# A minibinder interface on a Streptomyces STAS domain

The surface covered by the binder was a largely helical face of a STAS domain-containing protein from Streptomyces, where leucine and methionine side chains lay among polar and charged groups.

Target sequence: MDADAHLPVPPRPPAVVVVQGDMDLDTSAPLAESLLAAAHANPVVVLDTSGITFADSAFLNLLLQAHALTELRIAGPPHQLQRLLEMTGADAVLQLHPTVRAASSAVPLSDREAG

The starting design was a helical minibinder of 94 residues: SIIIEKVEQIIEIFKKLGNKELEEKLEKHLEEMKNEETAFEGFNAFLQAVDENWDKLSKSDQKEIREHFPKIMKLLVNEEYFFKLIESYREKKQ

A model of the two together, with the target as the first chain:
């Protein structure tokens, strides 16, 4: 499995996890498994939140768990989620982007370590 | 607890609106947060009430509330507080 050492490696797009619907303690359990698995496997994870209709503190806690494991980028938070993050100050902790495209193009934290 | 103290401080800010019905609703959710059986649901109901009334607050009051919530969020992140709350809730369901 070492044959790729001398070939140009195409830029790997960040892993994108898509979530839809209500996100509470019960409904977020399947997402928790897939998101945390992605966070373990990838240095950057984009979470597309544009389909969320409701989010509570269980979802917020899941975001914070993933944030501890990877560079988590939140894409497209709808108004209710954006308000939850704003009111709680989580917007100062989490990396928010208006779209998946913006989140996928963002500069990795490793490129900022010299700053 | 620190979470209850911060919630109490937020409720005091909302009292400035003079809305008695809202004050009673927020106090009810505070009481729910003091019981392990209802604490998770009470906290989420409190957040929803804050959201529904956020735009009624002055910009300076919004800013003050944002200063209280980050300490709650730090507890959720650093002390695994949320897992303890979930475990308490699940033990009650047994």
């Amino acid at each position: 499995m070492d044959a790729d050492a001398h070939l140009p490696v195409p830029p790997r797009p960040p892993a994108v996890v898509v979530v839809q619907g209500d996100m509470d303690l019960d409904t977020s359990a399947p997402l928790a498994e897939s998101l945390l698995a992605a966070a373990h496997a990838n240095p950057v994870v984009v979470l597309d939140t544009s389909g969320i209709t409701f989010a509570d503190s269980a979802f917020l806690n899941l975001l914070l768990q993933a944030h501890a494991l990877t560079e988590l980028r939140i894409a497209g938070p709808p108004h209710q989620l954006q308000r939850l993050l704003e009111m709680t100050g989580a917007d100062a902790v989490l990396q928010l982007h208006p779209t998946v495209r913006a989140a996928s193009s963002a500069v990795p934290l490793s490129d900022r370590e010299a700053g | 607890s620190i979470i209850i103290e911060k919630v109490e401080q937020i409720i005091e800010i909302f009292k400035k609106l003079g809305n008695k019905e809202l004050e009673e609703k927020l106090e009810k959710h505070l009481e729910e947060m003091k019981n392990e059986e209802t604490a998770f649901e009470g906290f989420n109901a409190f957040l929803q009430a804050v959201d529904e009334n956020w735009d009624k607050l002055s910009k300076s009051d919004q800013k003050e509330i944002r200063e209280h919530f980050p300490k709650i969020m730090k507890l959720l992140v650093n002390e695994e507080y949320f897992f303890k709350l979930i475990e308490s809730y699940r033990e009650k369901k047994q």

All structures were computed, and each change in binding describes how a predictive model rated a variant's interface, with nothing measured. Each candidate was made from, and compared with, the best design up to that point, here called the working design.

## Binder helices 3 and 4

L76S, in binder helix 4, gave a much poorer predicted binder. The leucine had only grazed target N61, yet the serine variant could not be placed reliably on the target. So slight a contact does not explain the loss; leucine may instead have supported the binder's own helical packing.

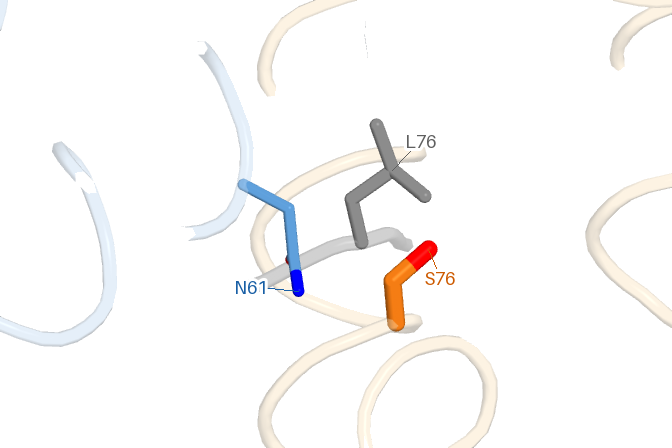
L76S near target N61, with the old side chain in gray, the new one in orange and target residues in blue. Each close-up shows one of several predicted models, with close polar atoms joined by dashes; the discussion ignores those that don't recur across predictions.

F43Q, in helix 3, also ranked far lower. The phenylalanine had rested against target S57, and with glutamine the model found no dependable arrangement. A flexible amide probably could not replace the broad, nonpolar surface of the ring.

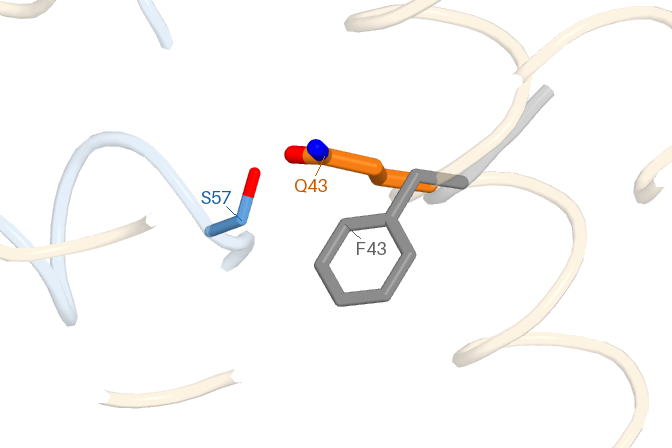
F43Q beside target S57.

With F69L, in helix 4, the candidate was a poorer predicted binder. The ring had lain against target M87 and T88, whereas the leucine variant's position was uncertain. In this setting, the smaller side chain may have filled the space less well.

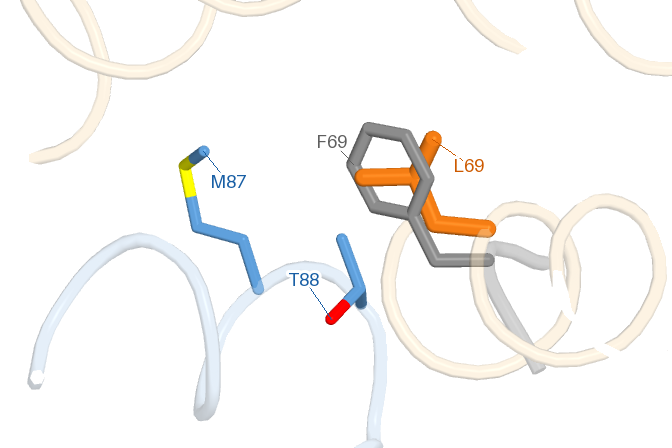
F69L with target M87 and T88.

D55N, in helix 3, ranked far below the working design. The aspartate had formed a salt bridge with target R83, and no reliable complex emerged without it. Asparagine is similar in size but neutral, which suggests that the charge mattered.

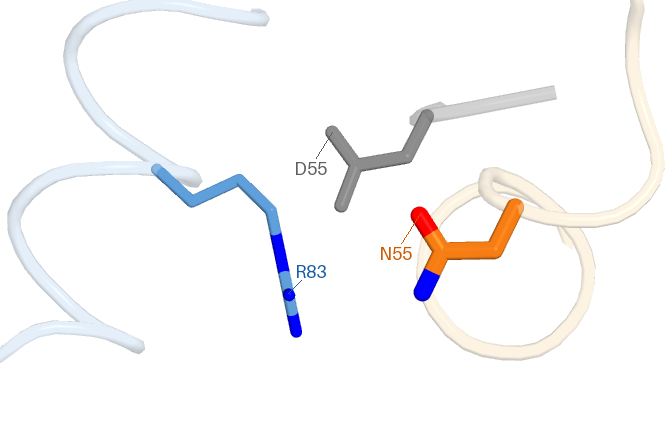
D55N and target R83.

L76Q produced a poorer predicted binder. In place of leucine's light touch on target N61, there was again no trustworthy placement. Both polar replacements were therefore unfavorable, although the longer glutamine may have preserved more of the binder's internal packing than serine.

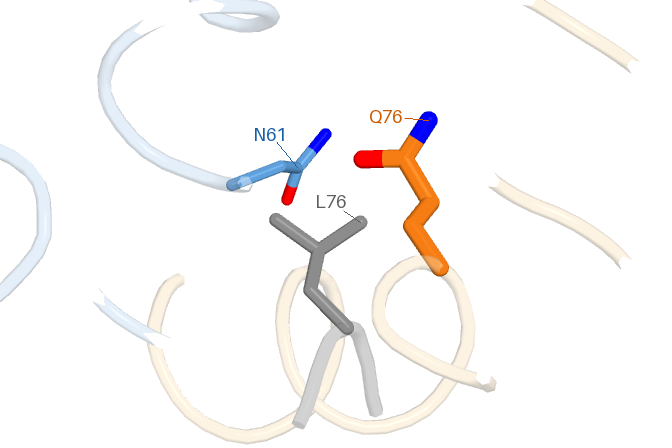
L76Q near target N61.

The helix 3 candidate N44F ranked much lower. Asparagine had sat against target D56 and hydrogen-bonded to both the backbone and the side chain of target S57. The variant had no well-defined binding mode, plausibly because phenylalanine cannot make those bonds and needs more room.

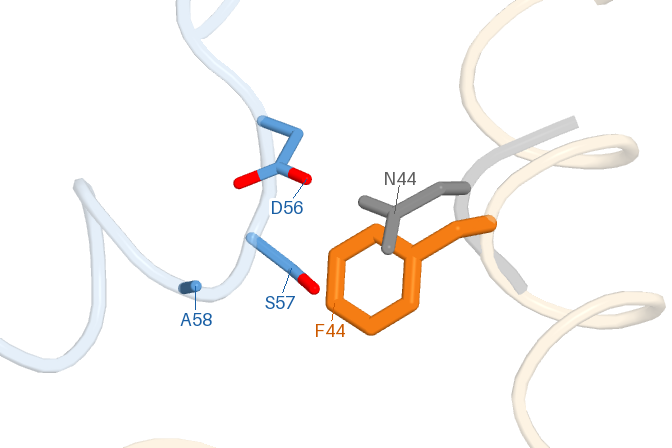
N44F laid onto the earlier design's pose, with target D56, S57 and A58.

R66F, in helix 4, was likewise a far poorer predicted binder. Arginine had donated a hydrogen bond to the backbone of target E86 and paired with target D91. An uncharged ring offers neither interaction, which may explain why the complex became uncertain. The starting sequence thus remained the working design.

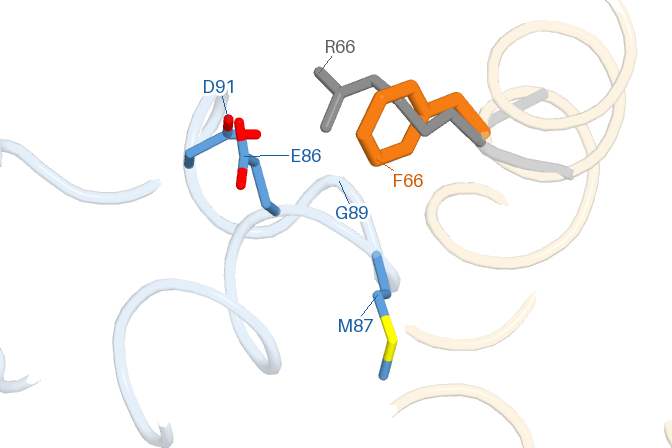
R66F laid onto the earlier design's pose, with target E86, M87, G89 and D91.

## Contacts around target M87 and L25

D51S, in helix 3, ranked higher and was carried forward. Aspartate had contacted target R83 and M87, forming a salt bridge with the former; serine kept only the contact with M87. Binder L47 and R66, however, now also met that methionine. A smaller, neutral residue may have let the helices settle around its nonpolar side chain, outweighing the lost charge pair.

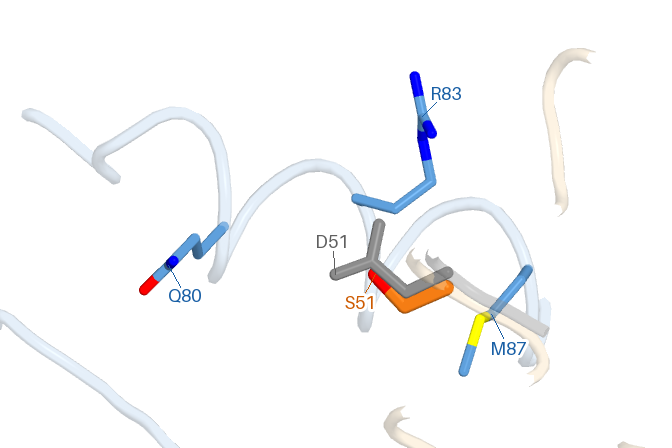
D51S with target Q80, R83 and M87.

Adding F40Y, also in helix 3, gave a better predicted binder, which became the working design. Phenylalanine had leaned on target L25. Tyrosine preserved that contact, reached target A58, and formed hydrogen bonds with target D56 and the backbone of L25. The gain probably came from the hydroxyl, which found polar partners while the ring continued to cover nonpolar surface.

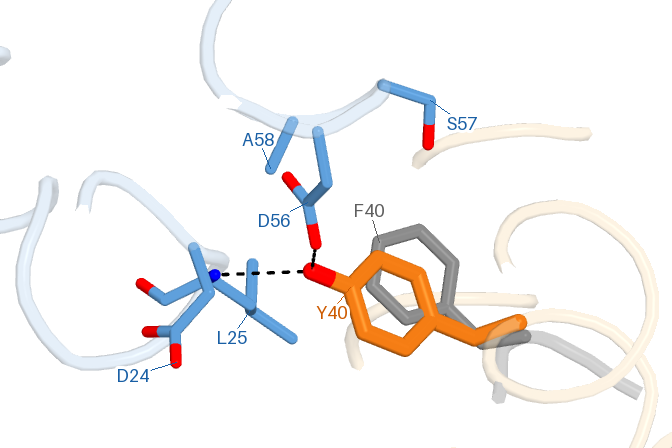
F40Y among target D24, L25, D56, S57 and A58.

The helix 4 pair F69L/P70G ranked higher, and both substitutions were retained. Leucine contacted target M87 and T88 as phenylalanine had. Where proline had only brushed T88, glycine made a backbone-to-backbone hydrogen bond with it. Binder M73 also gained target N61 and binder F82 gained target S28 and A32, while binder L47 lost target S57 and M87.

Glycine allows a close approach and, unlike proline, has a backbone amide hydrogen, so it may have let the helix sit nearer the target, where leucine sufficed. F69L alone had ranked lower, but in an earlier background, and P70G was never tested alone, so the credit belongs to the pair.

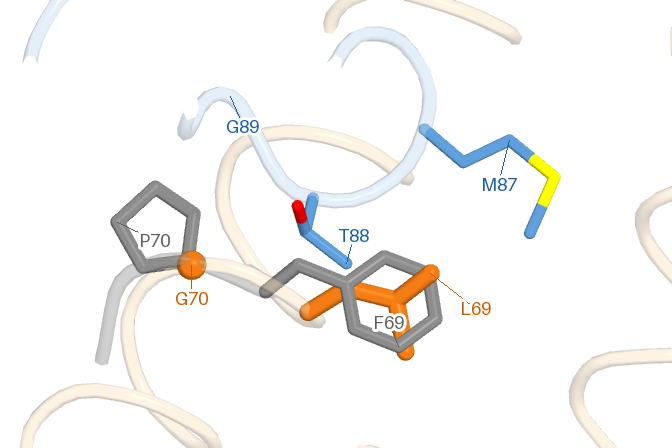
F69L/P70G beside target M87, T88 and G89.

## Binder helix 5 and the surface near target L64

V77K/K93R, in helices 4 and 5 respectively, left the ranking essentially unchanged and was not kept. Lysine lay against target L64 as valine had, presumably through its hydrocarbon stem. Binder K93 had scarcely reached target D26, and arginine found no lasting partner. Binder M73 lost target N61 and L64, and binder F82 lost target S28, without evident cost.

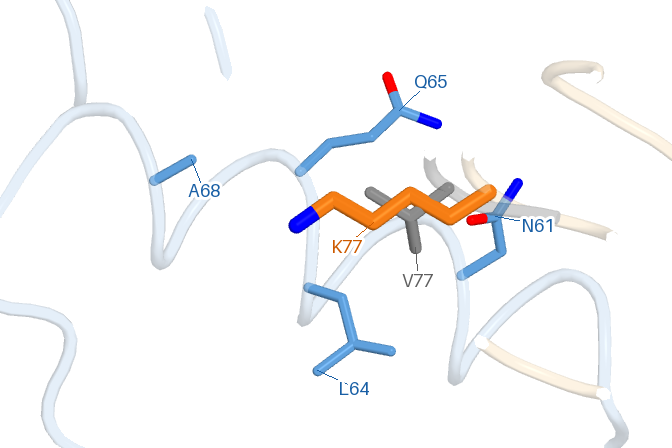
V77K with target N61, L64, Q65 and A68.

I86G, in helix 5, was neither a better nor a poorer predicted binder. Isoleucine's contact with target A29 disappeared, as did those of binder F82 with target S28 and A32, while binder M73 exchanged target L64 for S57. The packing at A29 appeared dispensable, and the working design stood.

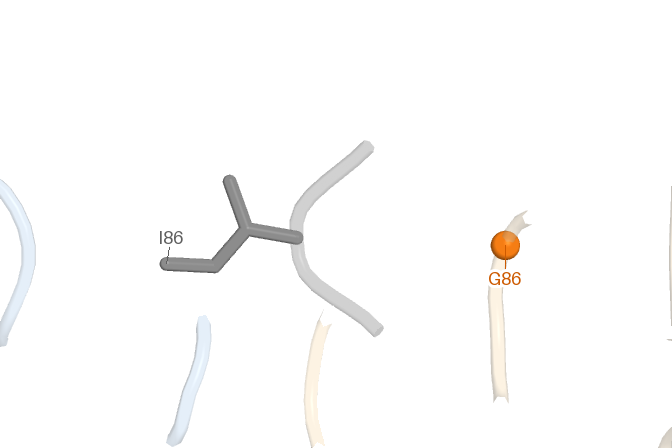
I86G, with the old binder laid onto the new pose.

E91A ranked level with the working design and was set aside. Neither residue at this helix 5 position made a persistent contact with the target, consistent with a charge that played little part in the interface.

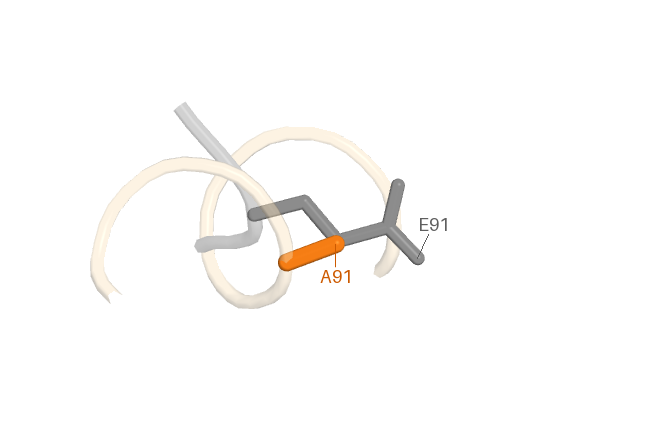
E91A, with no target residue close enough to be drawn.

Combining substitutions in helices 3 and 4, G42A/V77K gave a comparable predicted binder and was not adopted. Position 42 had no stable target contact before or after, and lysine again took over valine's contact with target L64. Binder M73 gained target S57 but lost N61 and L64, and binder F82 lost target S28. The added methyl group at position 42 seemed to be tolerated.

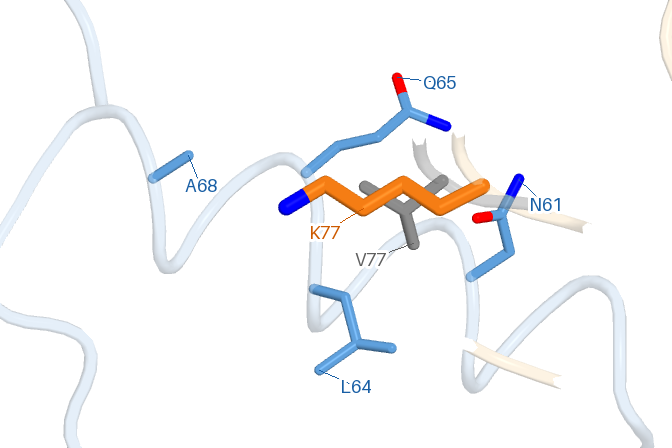
V77K in this candidate, with target N61, L64, Q65 and A68.

K93R alone made no appreciable difference to the ranking and was not retained. The faint contact with target D26 lapsed although the positive charge remained, suggesting that it had contributed little.

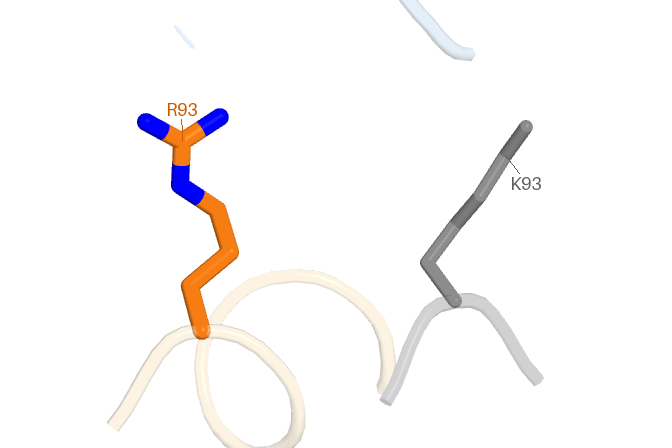
K93R, with the old binder laid onto the new pose.

On its own, V77K also ranked about the same, leaving valine in the working design. Position 77 still met target L64, while binder M73 lost target N61 and L64 and binder F82 lost target S28. V77K was therefore enough to reproduce the contact losses seen in both paired candidates.

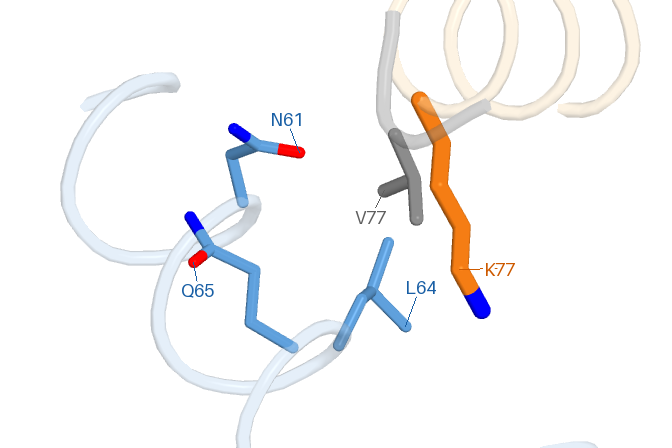
V77K with target N61, L64 and Q65.

E80G/F82M, in a loop and in helix 5 respectively, yielded a similarly ranked candidate that was not taken forward. Glycine gave up glutamate's marginal contact with target Q65. Phenylalanine had spanned target L25, S28, A32, A58, N61 and L62, whereas methionine met only S57 and N61. Binder M73 lost target N61 and L64, binder F83 lost target L36, and binder R66 gained target G89. The contacts do not explain why so much lost packing mattered so little.

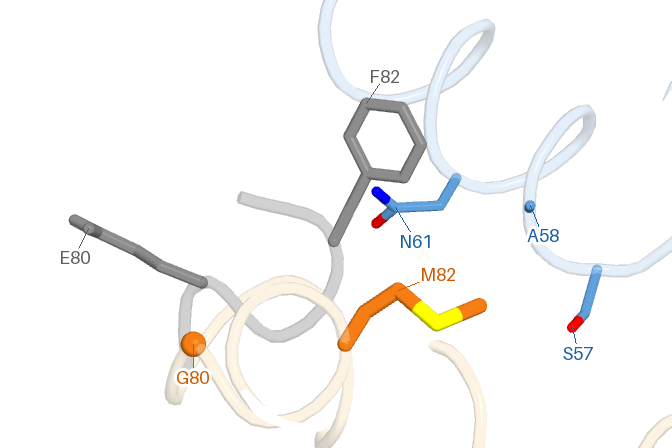
E80G/F82M near target S57, A58 and N61, with the old binder laid onto the new pose.

K92A, in helix 5, was a roughly equivalent predicted binder and was not kept. Neither lysine nor alanine engaged the target consistently. Binder M73 again lost target N61 and L64, and binder F82 lost target S28, which suggests that these contacts were easily displaced and of minor importance.

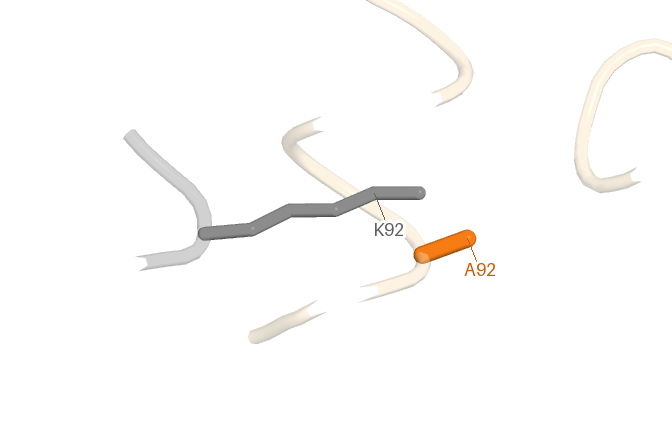
K92A, with the old binder laid onto the new pose.

## The interface as a whole

The best design carried F40Y/D51S/F69L/P70G. It was a far better predicted binder than the starting design, and its interface was modelled with confidence.

Final sequence: SIIIEKVEQIIEIFKKLGNKELEEKLEKHLEEMKNEETAYEGFNAFLQAVSENWDKLSKSDQKEIREHLGKIMKLLVNEEYFFKLIESYREKKQ

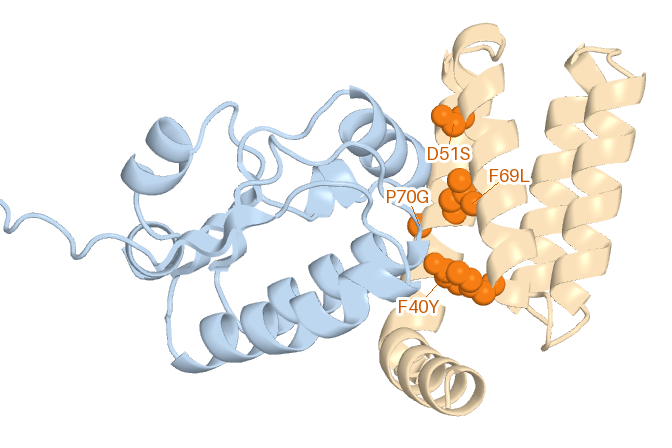
The final complex, with the target in pale blue, the binder in pale orange and the side chains that differ from the start as orange spheres.

The predictions favored an interface carried by binder helices 3 and 4. Facing target L25 and D56 to A58, they preferred a hydroxyl-bearing ring at binder position 40, a nonpolar ring at 43 and a compact, hydrogen-bonding amide at 44. Around target M87 and T88, they preferred a small neutral residue at binder position 51, and leucine at 69 together with glycine at 70. Charge pairs flanked this patch, with an acid at binder position 55 meeting target R83 and arginine at 66 meeting target D91.

The substitutions tried at binder positions 42, 77 and 80 and along helix 5 were tolerated but brought no predicted gain. The changes to avoid, by these predictions, were polar residues at 43 or 76, loss of the charge at 55, phenylalanine in place of the hydrogen-bonding side chains at 44 or 66, and leucine at 69 without the accompanying substitutions.